A lone glutamine stands out in the helical site on this target, a DUF465 domain-containing protein from Alteromonadales. Its polar amide sits among leucines and a valine, on a surface fringed by lysines and glutamates. The binder was a 126-residue nanobody, numbered sequentially rather than by an antibody scheme.

Target sequence: MTIEKHDLLHEFPDHHHTIRHLKMHDNHFAKLFNQYNELDQEVRHIEEGITAKSDEYLETCKKVRVKLKDELFGMIKQTEATL

Starting nanobody: QVQLVESGGGLVQAGGSLRLSCAASGRTFNIPITGWFRQAQGKEREFVATIRRSDGSTYYTNSVKGRFTISRDDATNTVYLQMNSLKPEDTAIYYCAASEFDYPDDAIILILFGYWGQGTQVTVSS

In silico complex, binder last:
């Protein structure tokens, strides 16, 4: 069974140009974008058995990943609304 | 865009006390979580304490509970670590760190601490 991948480009397929713009021109967005990808990699490594962590740690990582995704999407939508 | 500057480190005898300060500047409002980490020579960086802005809750690693107290002064954007009853094993570089994301305060996810100070040395002699 394939571990589901949640990287931001697959999560927001219609927003690639906005994402690229924000990564290059908004340091806060760039930081959050990188944190999301690192957190997603951490979750995948735990679920693949590469990294050993408690179930509580994994659950927290997944919850924070959702919060990060929502915040990043809000910034994307706000940017597109002001263009 | 947030800068963290630690101060208050130094040499102290075992049983003594130190108070570390972490002054934040730049975009400092709405920083949800600030904490202290430490790294002894030859060891990995370890969690010491965190304080959550939204409700003031604090968490400590077991080896410092009852001896260290983290606190925040919103008027000066400064977070403190009061270290009492210091032991030689507390010797380390102490780092202030901040997370721009709010999350459950009993989970320490190092990935989310995106701002770090330069560190301040604490040396506890016997």

All structures here were computed, as was every verdict on whether a mutation strengthened, weakened or maintained binding.

In the starting model, CDR3 formed the interface. The backbone of its Ile111 and Leu112 hydrogen-bonded to that glutamine, the target's Gln35. The binder's Phe101 lay against target Leu32, Leu68 and Glu71, and its Ile109 against Tyr57, Thr60 and Cys61. Each variant was compared with the parent, the best design up to that point.

## Variant 1: position 57

The mutation p.Ser57Arg was predicted to leave binding about the same. Neither serine nor arginine at this CDR2 position held a steady contact with the target, so the added charge apparently found no partner. The binder's Gln1 came to rest against target His28, without evident benefit. The starting design remained the parent.

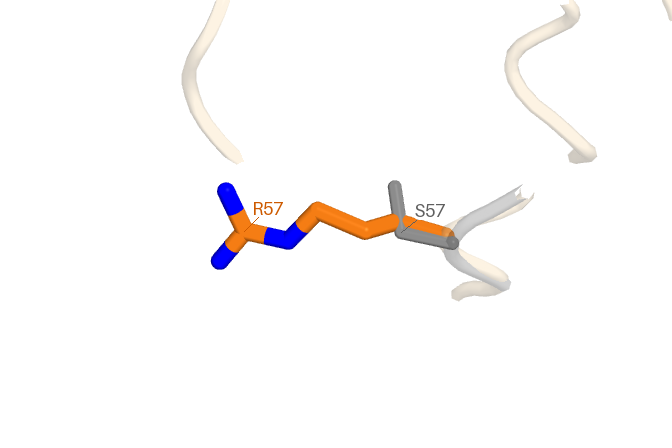
The p.Ser57Arg site, with the old binder laid onto the new pose and no target residue near enough to draw; close-ups show old side chains gray, new ones orange and target residues blue. Only one of the repeated predictions is pictured each time, with dashes for its possible hydrogen bonds; the text goes by what most predictions agree on, which may be fewer bonds.

## Variant 2: position 112

With p.Leu112Arg, the nanobody was predicted to bind far worse. The leucine had lain against target Gln35 and Val64 while its backbone hydrogen-bonded to Gln35. The arginine variant could not be placed reliably, so its contacts were unknown. A long, charged side chain was probably a poor fit for this largely nonpolar spot.

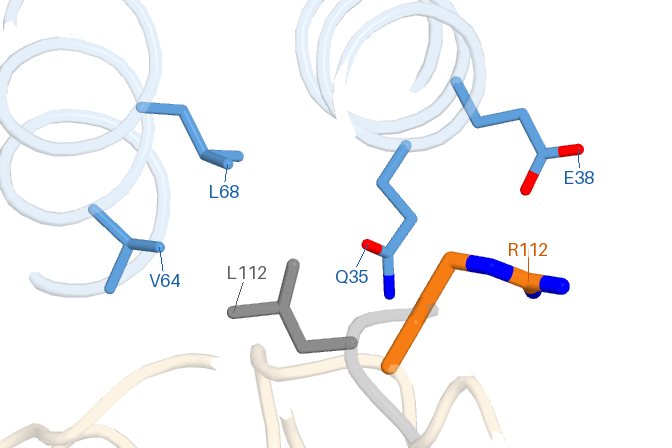
The p.Leu112Arg variant laid onto the parent's pose, with target Gln35, Glu38, Val64 and Leu68.

## Variant 3: position 115

The p.Tyr115Phe variant was expected to bind about as well as the parent and was not kept. Both rings, at the end of CDR3, leaned on target Lys31. Removing the tyrosine hydroxyl preserved that contact, which suggested that the hydroxyl had contributed little.

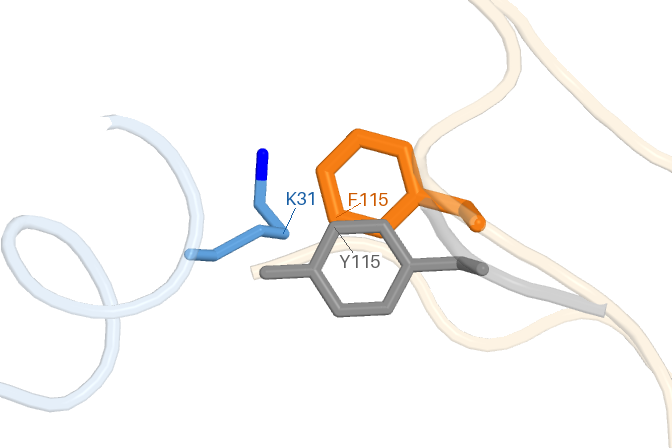
The p.Tyr115Phe mutation beside target Lys31.

## Variant 4: position 100

Introducing p.Glu100Asn gave what was expected to be a much weaker binder. The CDR3 glutamate had only grazed target His28, Lys31 and Leu32, and the asparagine variant had no dependable pose. Such light contact hardly explained the loss. One possibility was that a negative charge near Lys31 and His28 mattered, since asparagine is both neutral and shorter.

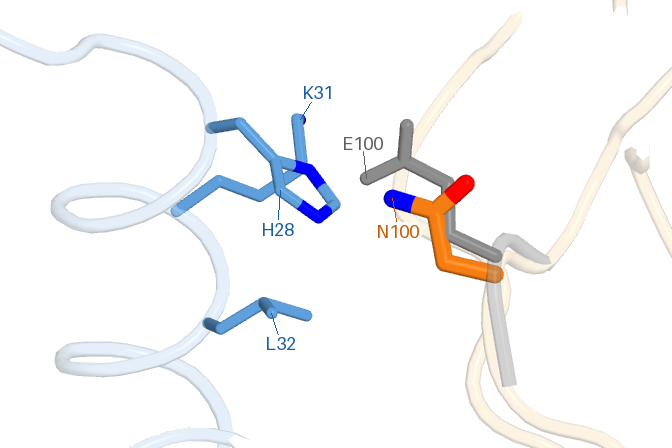
The p.Glu100Asn variant laid onto the parent's pose, with target His28, Lys31 and Leu32.

## Variant 5: positions 54 and 108

The pair p.Ser54Arg/p.Ile108Val made no appreciable difference to predicted binding. Position 54, in CDR2, had no lasting target contact with either side chain, and valine at 108 skimmed target Tyr57 just as isoleucine had. The binder's Asp106 now lay near target Glu56, a potentially repulsive pairing of like charges. Neither mutation was carried forward.

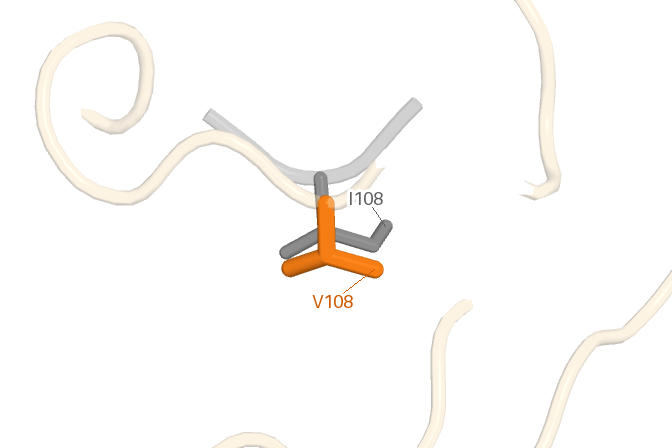
The p.Ile108Val site in the double variant, with no target residue near enough to draw.

## Variant 6: position 112

For p.Leu112Gln, the prediction was much weaker binding. Leucine's contacts with target Gln35 and Val64 gave way to a complex that could not be modelled with confidence. Glutamine is uncharged and fairly close to leucine in size, so the trouble with arginine probably went beyond charge or length. The position seemed to need a nonpolar side chain.

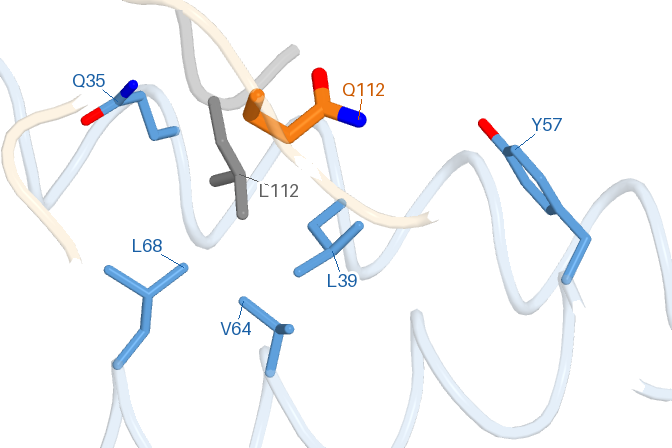
The p.Leu112Gln variant laid onto the parent's pose, with target Gln35, Leu39, Tyr57, Val64 and Leu68.

## Variant 7: position 108

On its own, p.Ile108Val was predicted to bind much like the parent. Either side chain merely brushed target Tyr57, so the missing methyl group presumably had little to do at the interface. The starting design stayed in place.

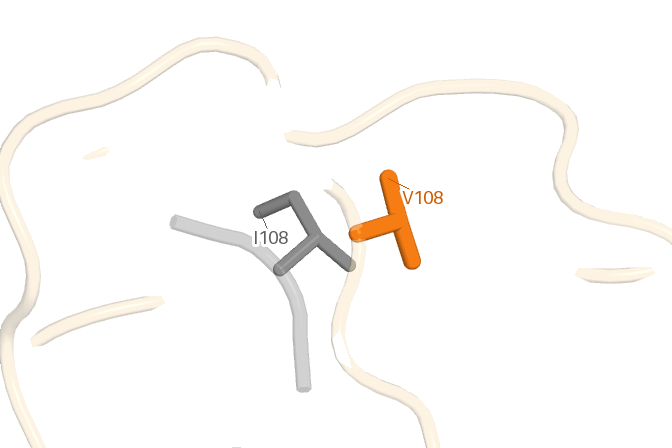
The single p.Ile108Val mutation, with no target residue near enough to draw.

## Variant 8: position 115

The nanobody carrying p.Tyr115Ser was predicted to bind better. Where the tyrosine ring had rested on target Lys31, the serine made a hydrogen bond to it. Since phenylalanine had changed little, a small polar residue seemed to suit this lysine better than either ring.

The rest of the loop shifted too: binder Ile109 traded target Thr60 for Val64, and Leu112 lost touch with Val64. The gain might therefore have come partly from resettling CDR3. This variant became the parent.

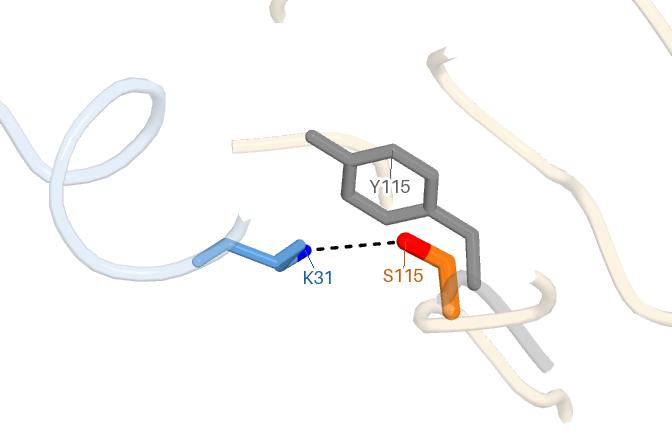
The p.Tyr115Ser mutation beside target Lys31.

## Variant 9: position 111

The p.Ile111Val variant was expected to be a weaker binder. Isoleucine had reached target Gln35, Glu38 and Glu42. Valine kept the backbone hydrogen bond to Gln35 but nestled against Glu38 and Leu39, no longer extending to Glu42. Binder Ile109 picked up target Tyr57, yet this did not compensate. The longer side chain probably covered this stretch of helix more fully, and it was retained.

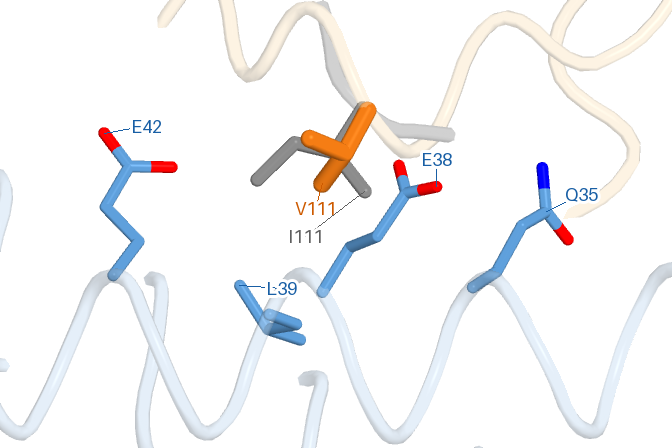
The p.Ile111Val mutation with target Gln35, Glu38, Leu39 and Glu42.

## Variant 10: positions 104 and 107

Together, p.Pro104Asp/p.Ala107Val were predicted to make the nanobody bind more tightly. Proline had just touched target Lys67, and aspartate found no steady partner. At 107, alanine had met only target Thr60, whereas the branched valine spread across Glu56, Tyr57 and Thr60. Binder Ile109 also regained Thr60, and Leu112 regained Val64.

The broader packing made valine a plausible contributor, but replacing a proline can also reshape a loop, and this variant could not separate the effects. Both mutations joined Ser115 in the new parent.

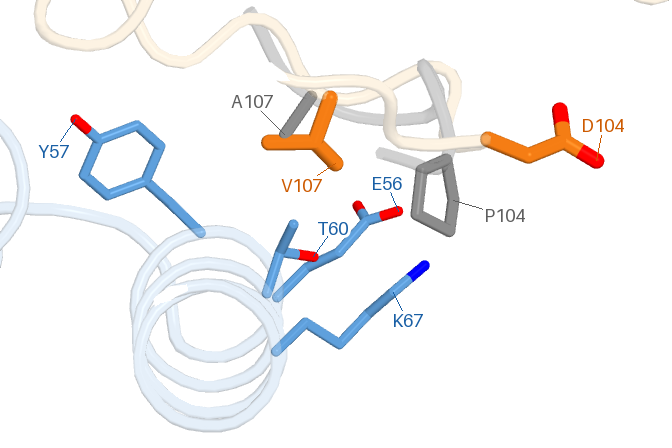
The p.Pro104Asp/p.Ala107Val mutations with target Glu56, Tyr57, Thr60 and Lys67.

## Variant 11: positions 105 and 112

With p.Asp105Thr/p.Leu112His, the design was predicted to bind worse. The nanobody adopted a different pose, in which threonine at 105 met target Tyr57 instead of the aspartate's Thr60. Histidine at 112 gave up leucine's contact with Val64 and its backbone bond to Gln35, lying against Leu68 and hydrogen-bonding to Glu71 instead. The result fitted the earlier losses with polar residues at 112, although the threonine might have shared responsibility.

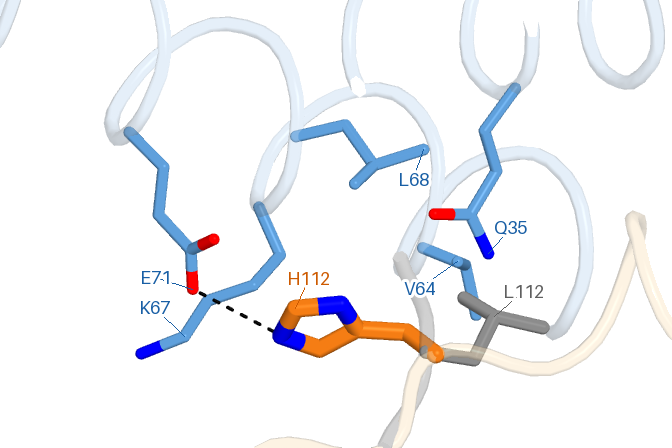
The p.Leu112His site, with the old binder laid onto the new pose and target Gln35, Val64, Lys67, Leu68 and Glu71 drawn.

## Variant 12: positions 105 and 115

The combination p.Asp105Gly/p.Ser115Tyr was expected to yield a weaker binder. Glycine lost the aspartate's contact with target Thr60, and the restored tyrosine leaned on Lys31 where serine had hydrogen-bonded. Binder Glu100 also lost a hydrogen bond to His28, and Phe101 drew away from Lys67 and Glu71. New contacts from Ile109 to Tyr57 and from Leu112 to Leu39 did not make up the difference. This agreed with the earlier preference for serine, but the glycine's share was unknown.

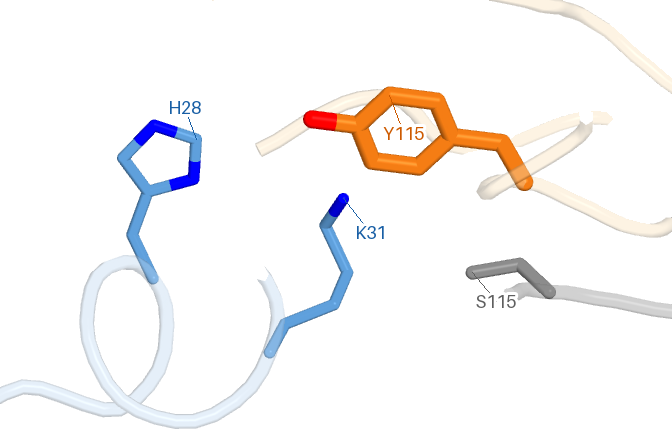
The p.Ser115Tyr site in the double variant, with target His28 and Lys31.

## Variant 13: position 32

The p.Pro32Ala variant was predicted to bind better. Neither residue at this CDR1 position made steady contact with the target, and the only addition was binder Gln1 settling against target Asn27. The contacts offered no convincing explanation, though removing proline's backbone constraint might have helped the loops settle. Ala32 was carried into the new parent.

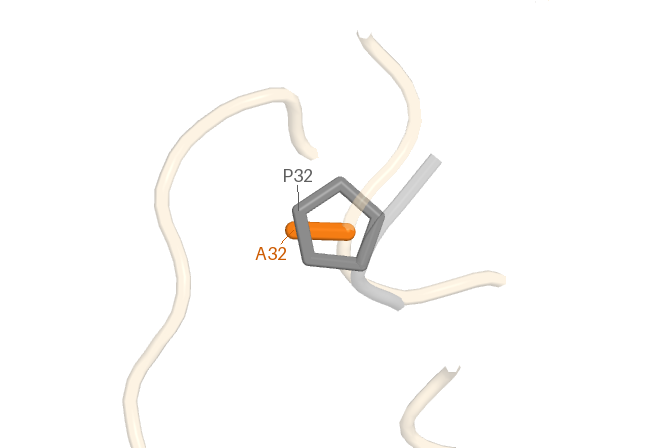
The p.Pro32Ala site, with no target residue near enough to draw.

## Variant 14: positions 32 and 107

The double mutation p.Ala32Pro/p.Val107Ala was predicted to bind far more weakly. Position 32 still stayed clear of the target, but binder Gln1 left Asn27. Alanine at 107 kept Thr60 while losing Glu56 and Tyr57, and a new hydrogen bond from binder Asp105 to Thr60 did not rescue the design. The drop was larger than the gain from Ala32 alone, hinting that both reversions were costly.

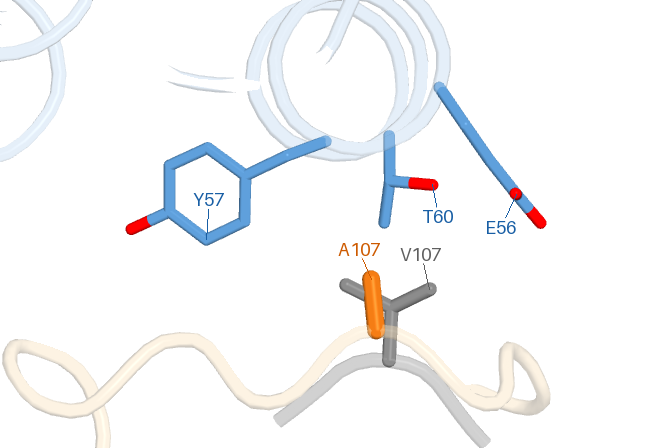
The p.Val107Ala site in the double variant, with target Glu56, Tyr57 and Thr60.

## Variant 15: positions 105 and 112

A much weaker binder was expected from p.Asp105Asn/p.Leu112Lys. In the parent, Asp105 touched target Thr60, while Leu112 touched Val64 and bonded through its backbone to Gln35. No trustworthy pose emerged for the variant. Given the arginine and glutamine results, lysine was the likelier cause, although the asparagine was never tested alone.

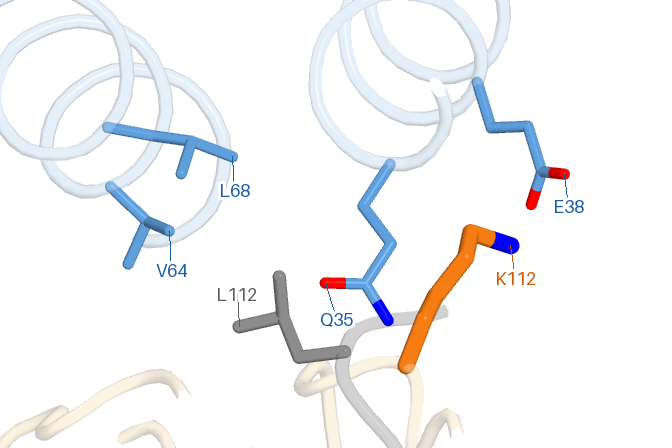
The p.Leu112Lys site, with the variant laid onto the parent's pose and target Gln35, Glu38, Val64 and Leu68 drawn.

## Variant 16: position 107

With p.Val107Ser, the nanobody was predicted to bind more weakly. Serine stayed against target Thr60 and added a hydrogen bond to it, but gave up valine's contacts with Glu56 and Tyr57. This single mutation supported valine directly, suggesting that nonpolar bulk was worth more here than the extra bond. Val107 was retained.

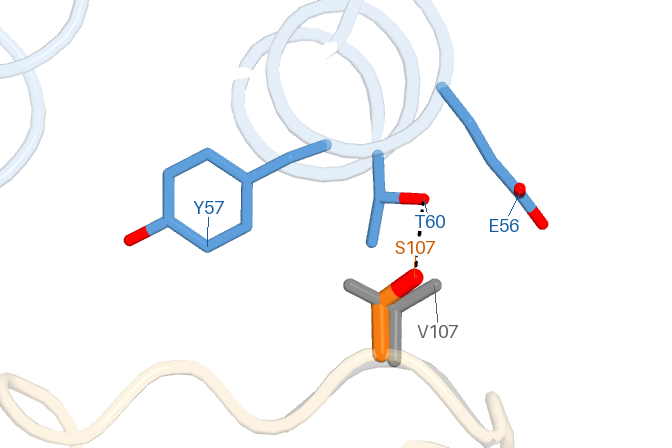
The p.Val107Ser mutation with target Glu56, Tyr57 and Thr60.

## The resulting design

The best design overall was variant 13, carrying p.Pro32Ala/p.Pro104Asp/p.Ala107Val/p.Tyr115Ser. It was predicted to bind far better than the starting nanobody, with a confidently modelled interface.

Final nanobody: QVQLVESGGGLVQAGGSLRLSCAASGRTFNIAITGWFRQAQGKEREFVATIRRSDGSTYYTNSVKGRFTISRDDATNTVYLQMNSLKPEDTAIYYCAASEFDYDDDVIILILFGSWGQGTQVTVSS

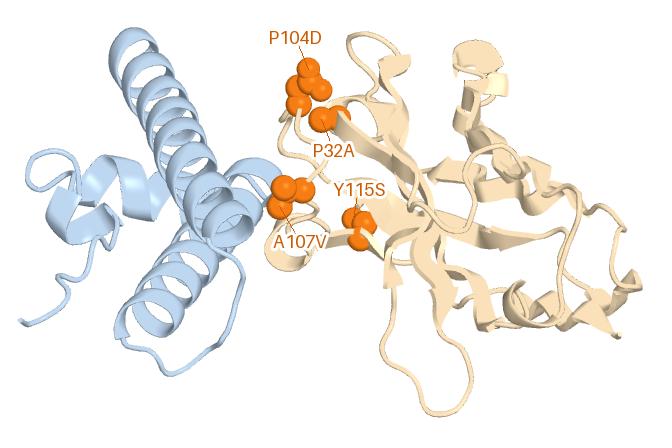
The whole final complex, with the target pale blue, the binder pale orange and the side chains that differ from the start as orange spheres.

## What the target wants

The predictions favored a largely nonpolar CDR3 laid against the helices, with the backbone of binder residues 111 and 112 hydrogen-bonded to target Gln35. They favored leucine at 112 against Val64, isoleucine at 111 reaching from Gln35 to Glu42, and valine at 107 covering Glu56, Tyr57 and Thr60. Binder Phe101, Tyr103 and Ile109 also gathered around target Val64, but were never mutated.

At the polar edge, the predictions favored keeping binder Glu100, which in the final model formed a salt bridge with Lys31 and a hydrogen bond to His28. Serine was preferred to a ring at 115, although its bond to Lys31 was not evident in that model. Alanine was preferred to proline at 32, apparently for indirect reasons, while the value of Asp104 was never isolated.

The changes to avoid, by these predictions, were polar or charged residues at 112, smaller side chains at 107 or 111, and asparagine at 100. Adding arginines to CDR2 or trimming Ile108 brought no predicted gain.